# An antibody Fv against a Streptomyces ATP-binding protein

Target protein: MPSSPDTLTYSLTLPAKPTSSRIARVATRAALQGHGLEDMADAVVQVVGELIACACRFTPGGEMYVSLRYREGALRVVLYDGHRRHEHPRLVEACDARRRVALRVLGCVVRECDGEWGFGEAREPGGGTRMWAVVPWRGARGYAGVE

Starting Fv: VH: QVQLVQSGAEVKKPGSSVKVSCKASGGSIREDYVSWVRQAPGQGLEWMGWIVQILGRKNYAQKFQGRVIITADESSNTAYMELNSLKSEDTAVYYCAKDDVPERGGRGKGETIYLDIWGQGTMVTVSS VL: DIVLTQTPLSLPVSLGDQASISCRSSQSLVSSNGNSLLHWYLQKPGQSPKLLIYKASNRASGVPDRFSGSGSGTDFTLKISRVEAEDLGVYFCSQKGLGARITFGAGTKLELK

Structure prediction before any mutation:
Amino acid sequence: MPSSPDTLTYSLTLPAKPTSSRIARVATRAALQGHGLEDMADAVVQVVGELIACACRFTPGGEMYVSLRYREGALRVVLYDGHRRHEHPRLVEACDARRRVALRVLGCVVRECDGEWGFGEAREPGGGTRMWAVVPWRGARGYAGVE
Amino acid sequence: QVQLVQSGAEVKKPGSSVKVSCKASGGSIREDYVSWVRQAPGQGLEWMGWIVQILGRKNYAQKFQGRVIITADESSNTAYMELNSLKSEDTAVYYCAKDDVPERGGRGKGETIYLDIWGQGTMVTVSS
Amino acid sequence: DIVLTQTPLSLPVSLGDQASISCRSSQSLVSSNGNSLLHWYLQKPGQSPKLLIYKASNRASGVPDRFSGSGSGTDFTLKISRVEAEDLGVYFCSQKGLGARITFGAGTKLELK
Repeated sequence: MPSSPDTLTYSLTLPAKPTSSRIARVATRAALQGHGLEDMADAVVQVVGELIACACRFTPGGEMYVSLRYREGALRVVLYDGHRRHEHPRLVEACDARRRVALRVLGCVVRECDGEWGFGEAREPGGGTRMWAVVPWRGARGYAGVE
Repeated sequence: QVQLVQSGAEVKKPGSSVKVSCKASGGSIREDYVSWVRQAPGQGLEWMGWIVQILGRKNYAQKFQGRVIITADESSNTAYMELNSLKSEDTAVYYCAKDDVPERGGRGKGETIYLDIWGQGTMVTVSS
Repeated sequence: DIVLTQTPLSLPVSLGDQASISCRSSQSLVSSNGNSLLHWYLQKPGQSPKLLIYKASNRASGVPDRFSGSGSGTDFTLKISRVEAEDLGVYFCSQKGLGARITFGAGTKLELK
């Protein structure tokens, strides 16, 4: 009997490099399968990959923290990278614009799944950028063509 | 604002194929879900499928699975719908339509896909 | 596929009348954030369809406030408070919210008595 979906809580700390994407995608698929959520895998694995690709662009060689949590019919993916927000308003605006471009694919996947996504300043001391996506179970099954 | 301009009317014989084009101006459709919808004379709207180029994904209505091919060409900003093995009941106006993706500045937020912008329609007549 | 059933299929009116059109979905259209993912289109004679209402109750840009949408889950209503000549045509409900495929209702023809 697989674990209850609502017990899925999983996190990884990885260097921001391309090999980390493969590791995270494999781990994500395994975690979903182990909690009876394999029908979400196509959408969620792609979301994780897009977040990591963005982190690699903005914080190459740094560390990133990836968190997955399933609750009440939706999976939340959060990625923290070390990219500090610029203090000058024009630099902040330009950096955010570049990040929105880098996350275009994620935005499309999340929209197909009827989810939400965003990014902003991390609250932790030391700063950084928090990126997140909420992927509803029903939408992810539709993305995968199940049902 | 993006505009969708479709290729002209076509008259086809049963058993042949038709390929309708839908060229966008005023913005790229690379990130958009472009749908094809048809309407037989005096009938309702029938969704045929969509393509979203940036994801490399397509989806077809079950009724058209195996007969319809939807493609897009990024360099020409044009989507295409090809319908094979035409029958007289395929006589219809064929529309392309897309959502208008409003996300530009702030945090992204998922929106359902709805058909905000429509092409002018392409009449395809299938007769012997 | 999610089936949308519209009633009535034909709605004769006089100008100035209130009109009400129903759309019922075979499955709930409520998303995880509480939105109802049902949309309304108007197709005037000889024209392409035009979006009127998105997400059950939100008017599209340029749509007069005599149009209102309501409902949640499986049952939805489009109302026109005072029908004008420009409102005549066929109204379609449509959905894409819980799967990859879009479906339409059969349409309701709003026409003069």

The site centered on a target helix bearing Arg104, Val105, Cys108, Val109, Arg111 and Glu112, continued through Asp114 into a strand, and took in Arg138 to Tyr143. Numbering is sequential along each chain, with Fv residues labeled heavy or light. All structures and binding outcomes here were computed, not measured. Each mutant was built on the reference, the best design so far.

## The heavy loops along the helix

With heavy Arg57→Gln/heavy Gly110→Leu/light Asn33→Tyr, the Fv was predicted to bind much less strongly. No reliable pose emerged. Heavy Arg57 had formed a salt bridge with target Glu112, which neutral glutamine cannot do. Heavy Gly110 had hydrogen-bonded backbone to backbone with target Gly115, and light Asn33 to target Glu116.

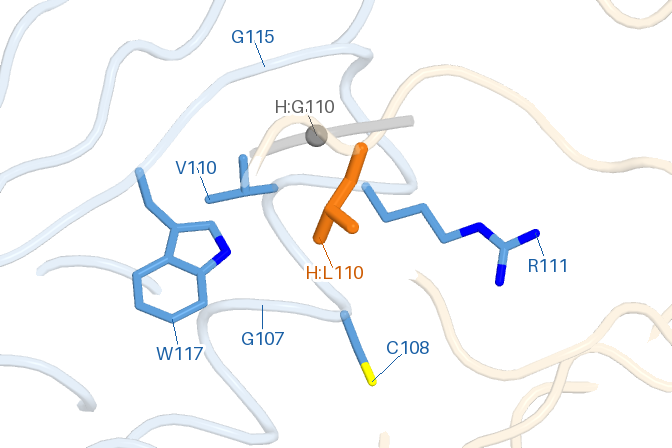
Heavy Gly110→Leu near target Arg111, Gly115 and Trp117, with old side chains gray, new ones orange and target residues blue. In every panel, a dashed line is a polar contact in that particular model; some don't hold up in repeat predictions, and the text doesn't count them.

For heavy Leu55→Ile/Asp99→Glu/Gly108→Ser, the computed outcome was strongly negative, with no dependable pose. Heavy Leu55 had rested on target Cys108 and Val109, and heavy Asp99 had paired with target Arg111. Their replacements kept the chemistry but changed branching or reach, which may have mattered, as might the serine.

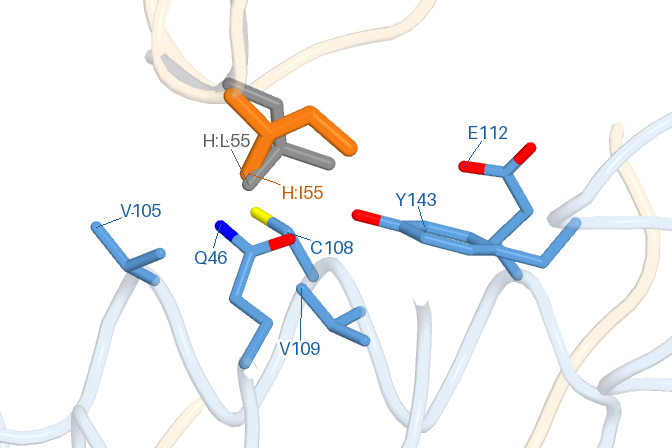
Heavy Leu55→Ile beside target Val105, Cys108 and Val109.

What heavy Arg57→Thr/heavy Gly108→Phe/light Ala100→Asp did was sharply reduce predicted binding. The pose was unresolved. Threonine removed the charge facing target Glu112, while aspartate put a like charge where light Ala100 had grazed that residue. Phenylalanine added bulk where heavy Gly108 had skimmed target Trp117.

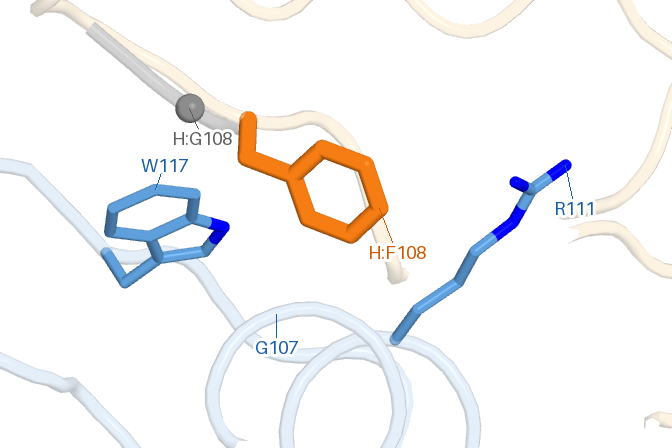
Heavy Gly108→Phe near target Gly107, Arg111 and Trp117.

Heavy Glu31→Asp/Arg104→Tyr/Gly110→Thr gave reason to expect far weaker binding, and the Fv could not be placed reliably. Shorter aspartate might not reach target Arg104, the salt-bridge partner of heavy Glu31, and branched threonine could restrict the backbone. Heavy Arg104 had only brushed target Arg100.

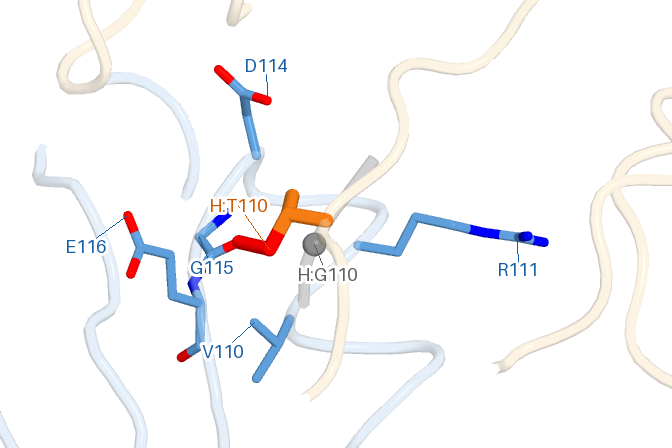
Heavy Gly110→Thr beside target Asp114, Gly115 and Glu116.

Next came heavy Arg57→Phe/Gly105→Trp/Gly106→Trp. Predicted affinity worsened greatly, leaving no trustworthy pose. Phenylalanine could not reproduce arginine's salt bridge or its hydrogen bond to the backbone of target Tyr143. The tryptophans may also have crowded target Arg100, to which the backbone of heavy Gly105 had bonded.

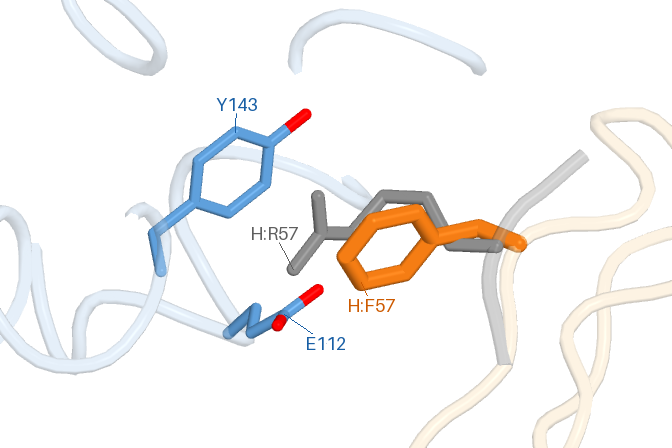
Heavy Arg57→Phe, overlaid on the reference pose, with target Glu112 and Tyr143.

The heavy Gly108→Gln/Lys109→Pro/Glu111→Asp mutant looked likely to bind far less avidly than the reference. Its placement was uncertain. Heavy Lys109 had lain against target Glu116, while the other positions had made only glancing contact. Proline lacks a backbone NH and may have constrained the loop unsuitably.

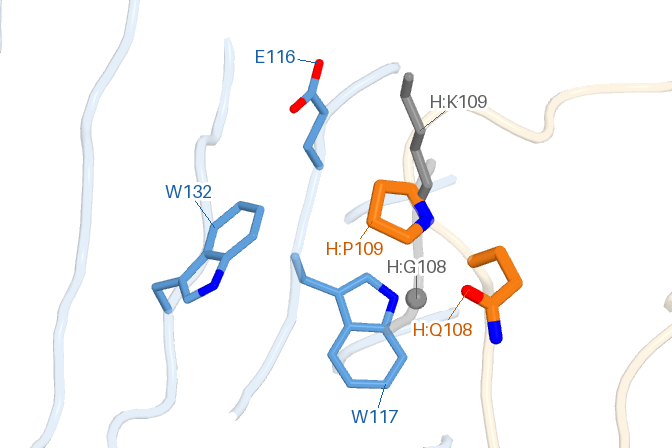
Heavy Lys109→Pro/Gly108→Gln near target Glu116, Trp117 and Trp132.

Given heavy Arg57→Tyr/Gly106→Ala/Gly110→Asp, the Fv was expected to bind much more weakly, again without a settled pose. Tyrosine can donate a hydrogen bond but offered target Glu112 no positive charge. Aspartate also brought an acid toward target Asp114 and Glu116.

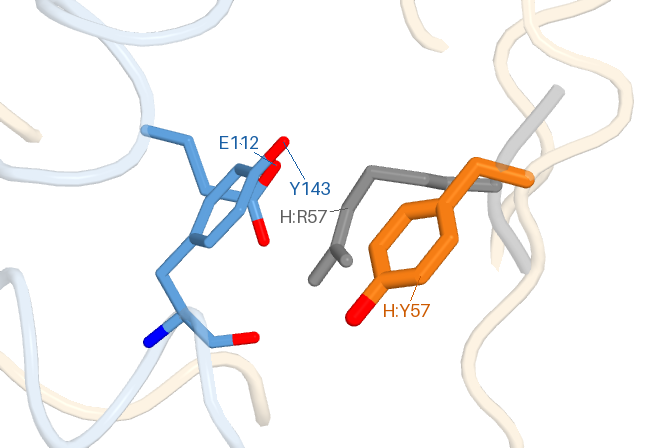
Heavy Arg57→Tyr, superimposed on the reference pose, beside target Glu112 and Tyr143.

## The hydrophobic patch and its edges

Heavy Ile54→Phe/light Leu98→Tyr was computed to be very unfavorable for binding. Heavy Ile54 had nestled against target Arg104, Val105 and Cys108, and light Leu98 against target Arg138. Either ring might have been too bulky, but without a credible pose that remained a guess.

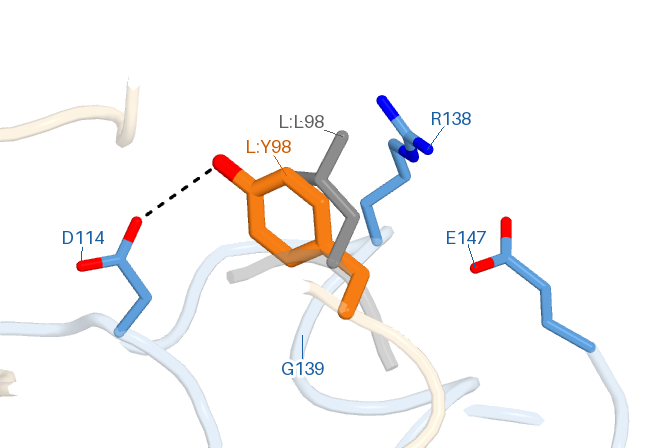
Light Leu98→Tyr near target Arg138 and Gly139.

The effect of heavy Leu55→Tyr/heavy Arg57→Tyr/light Lys96→Arg was a steep drop in predicted binding, with no convincing pose. The replacements enlarged the side chain over target Cys108 and Val109 and altered partners of target Glu112: heavy Arg57 at its side chain and light Lys96 at its backbone.

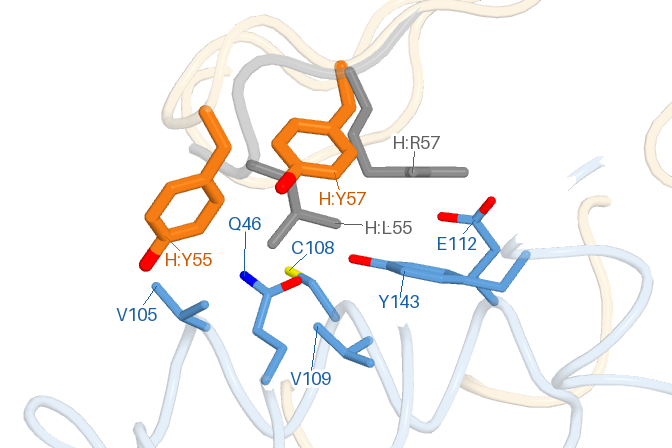
Heavy Arg57→Tyr/Leu55→Tyr, laid onto the reference pose, with target Cys108, Val109, Glu112 and Tyr143.

With heavy Glu31→Tyr/Leu55→Ile/Gly110→Ser, there was reason to expect much weaker binding. No firm pose was found. Tyrosine gave up the charge that paired with target Arg104, and the other replacements revisited possibly shape-sensitive positions. The starting Fv was still the reference.

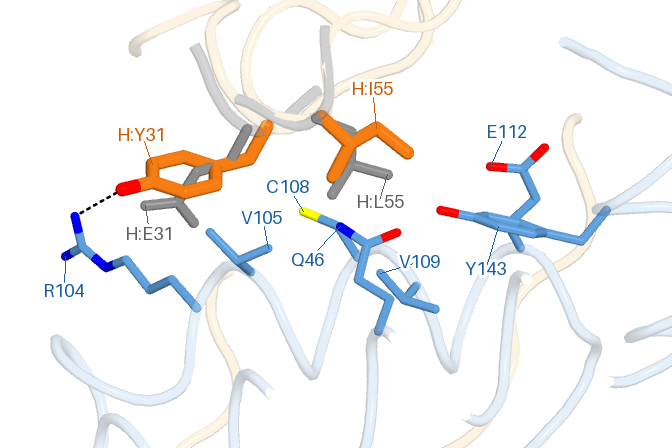
Heavy Leu55→Ile/Glu31→Tyr near target Arg104, Cys108 and Val109.

## Around target Arg111 and Glu112

Then came heavy Glu103→Pro/heavy Lys109→Gly/light Ala100→Asn. Predicted affinity improved, and this mutant became the reference. Where alanine had made slight contact, light Asn100 hydrogen-bonded to target Glu112 and the backbone of target Gly142, as suits a neutral amide beside an acid. Heavy Gly109 gave up lysine's packing on target Glu116, heavy Pro103 had no steady contact, and the backbone of heavy Thr112 gained a bond to target Arg111. No replacement could be credited alone.

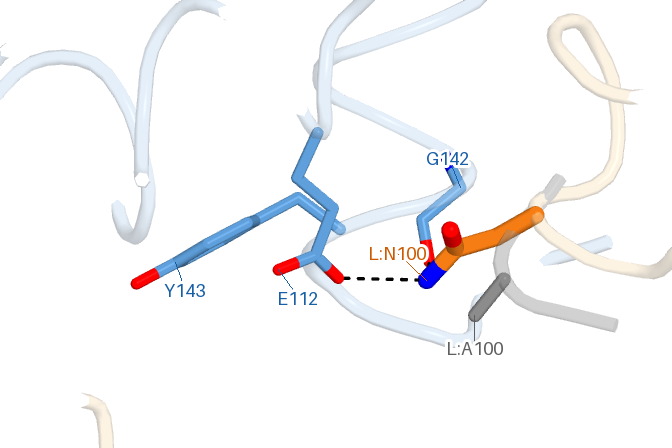
Light Ala100→Asn with target Glu112, Gly142 and Tyr143.

The heavy Tyr33→Phe/Thr112→Ser/Ile113→Pro mutant was predicted to bind far more avidly and became the reference. Heavy Phe33 lost tyrosine's hydrogen bonds to target Cys108 and Glu112 but packed against target Arg111 as well as Glu112. Heavy Ser112 kept the bond to target Asp114, though not the backbone bond to target Arg111, and heavy Pro113 made only faint contact. Better ring packing or a stiffer loop may have helped, but the contacts did not explain so large a gain.

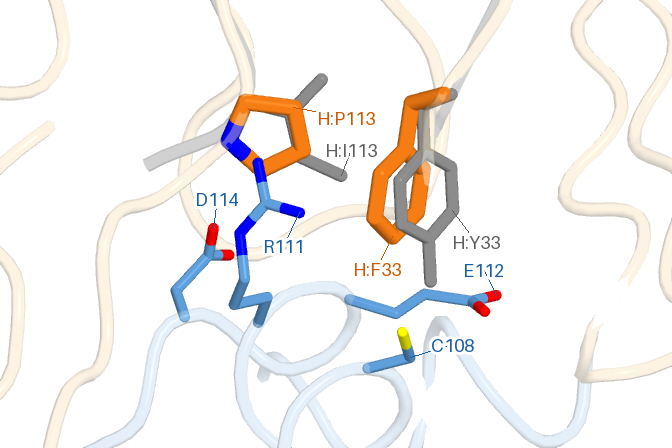
Heavy Tyr33→Phe/Ile113→Pro near target Cys108, Arg111, Glu112 and Asp114.

With heavy Phe33→Gly/Val101→Phe, the Fv was expected to bind much less strongly. Heavy Gly33 hardly reached target Arg111 and no longer covered Glu112. Heavy Phe101 found packing on target Gly107 and Arg111, where valine had by then lacked steady contact, while light Asn100 lost its packing on target Gly142. Apparently a ring elsewhere could not substitute for heavy Phe33.

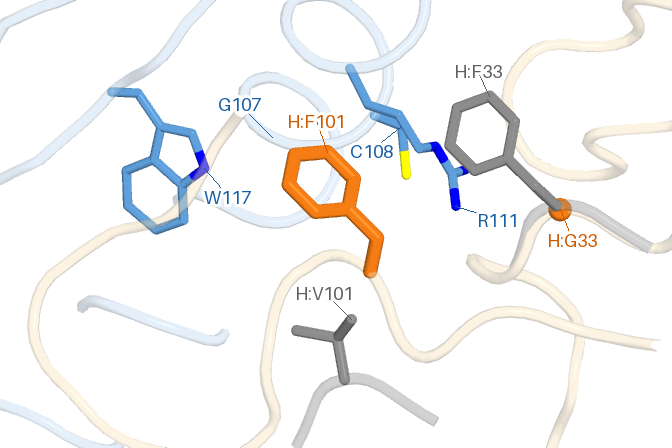
Heavy Val101→Phe/Phe33→Gly near target Gly107, Cys108 and Arg111, with the earlier binder overlaid on the new pose.

## The flanks at target Arg100 and Arg138

For heavy Glu31→Leu/heavy Leu55→Ser/light Leu98→Lys, the computed result was heavily negative, and the pose was indeterminate. Serine offered little to cover target Cys108 and Val109. Leucine removed the acid beside target Arg104, and lysine risked repelling target Arg138.

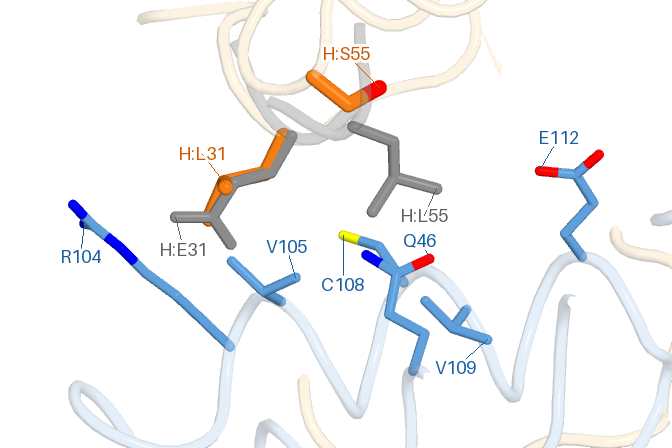
Heavy Leu55→Ser/Glu31→Leu, placed on the reference pose, with target Arg104, Cys108 and Val109.

What heavy Gly105→Glu/light Leu29→Phe did was boost predicted binding, and both replacements were carried forward. Light Phe29, previously a leucine without steady contact, packed on target Arg138 as light Leu98 let go; aromatic faces suit arginine's flat guanidinium. Heavy Glu105 lost glycine's backbone bond to target Arg100 and merely grazed it. Elsewhere, heavy Arg107 gained a salt bridge to target Glu121 and light Ser32 a backbone bond to target Asp114, while light Asn33 and Asn100 lost bonds to target Glu116 and Glu112, respectively. The gain may have reflected this wider rearrangement.

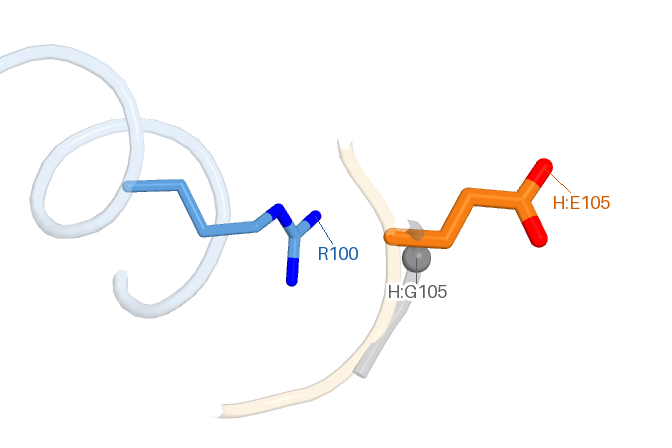
Heavy Gly105→Glu beside target Arg100.

Light Phe29→Ala/Lys96→Arg/Gly99→Ala gave grounds to expect far weaker binding, so the reference stood. Light Ala29 lost contact with target Arg138. Light Arg96 kept lysine's salt bridge to target Asp114 but not its bond to the Glu112 backbone, and light Ala99 pressed on target Gly142. The pose shifted, and new backbone bonds from the third heavy loop to the target strand evidently did not compensate.

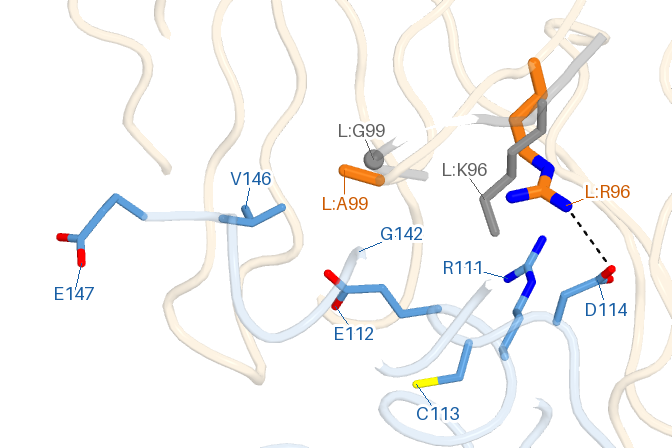
Light Lys96→Arg/Gly99→Ala near target Glu112, Asp114 and Gly142.

## What the target wanted

The best design was the one that added heavy Gly105→Glu/light Leu29→Phe, with a confidently modeled interface and far stronger predicted binding than the starting Fv.

Final Fv: VH: QVQLVQSGAEVKKPGSSVKVSCKASGGSIREDFVSWVRQAPGQGLEWMGWIVQILGRKNYAQKFQGRVIITADESSNTAYMELNSLKSEDTAVYYCAKDDVPPREGRGGGESPYLDIWGQGTMVTVSS VL: DIVLTQTPLSLPVSLGDQASISCRSSQSFVSSNGNSLLHWYLQKPGQSPKLLIYKASNRASGVPDRFSGSGSGTDFTLKISRVEAEDLGVYFCSQKGLGNRITFGAGTKLELK

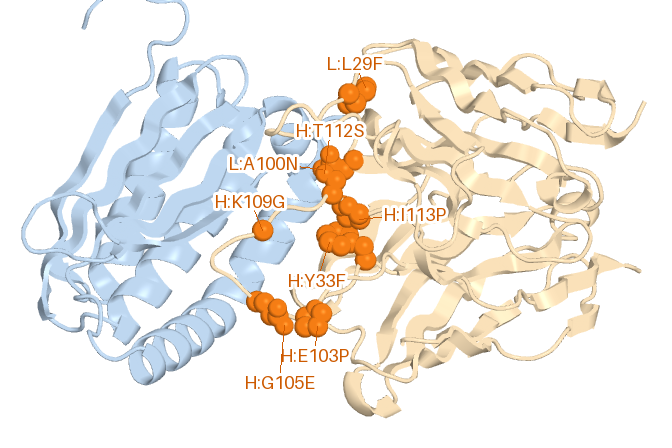
The final complex, with the target pale blue, the Fv pale orange and side chains differing from the start as orange spheres.

Since replacements always came in groups, individual preferences remained inferences. The predictions favored aliphatic heavy Ile54 and Leu55 over target Val105, Cys108 and Val109, with aromatic heavy Phe33 on target Arg111 and Glu112 and light Phe29 on target Arg138. They favored complementary charges: heavy Arg57 for target Glu112, heavy Asp99 for target Arg111, heavy Arg107 for target Asp96 and Glu121, and light Lys96 for target Asp114. Heavy Glu31 lay against target Arg104, and neutral, polar light Asn100 bonded to the target backbone.

The predictions argued against removing the charge at heavy 57, reshaping heavy 54 or 55, stripping either phenylalanine, lengthening light Lys96 to arginine, or adding side chains at heavy Gly106, Gly108 and Gly110.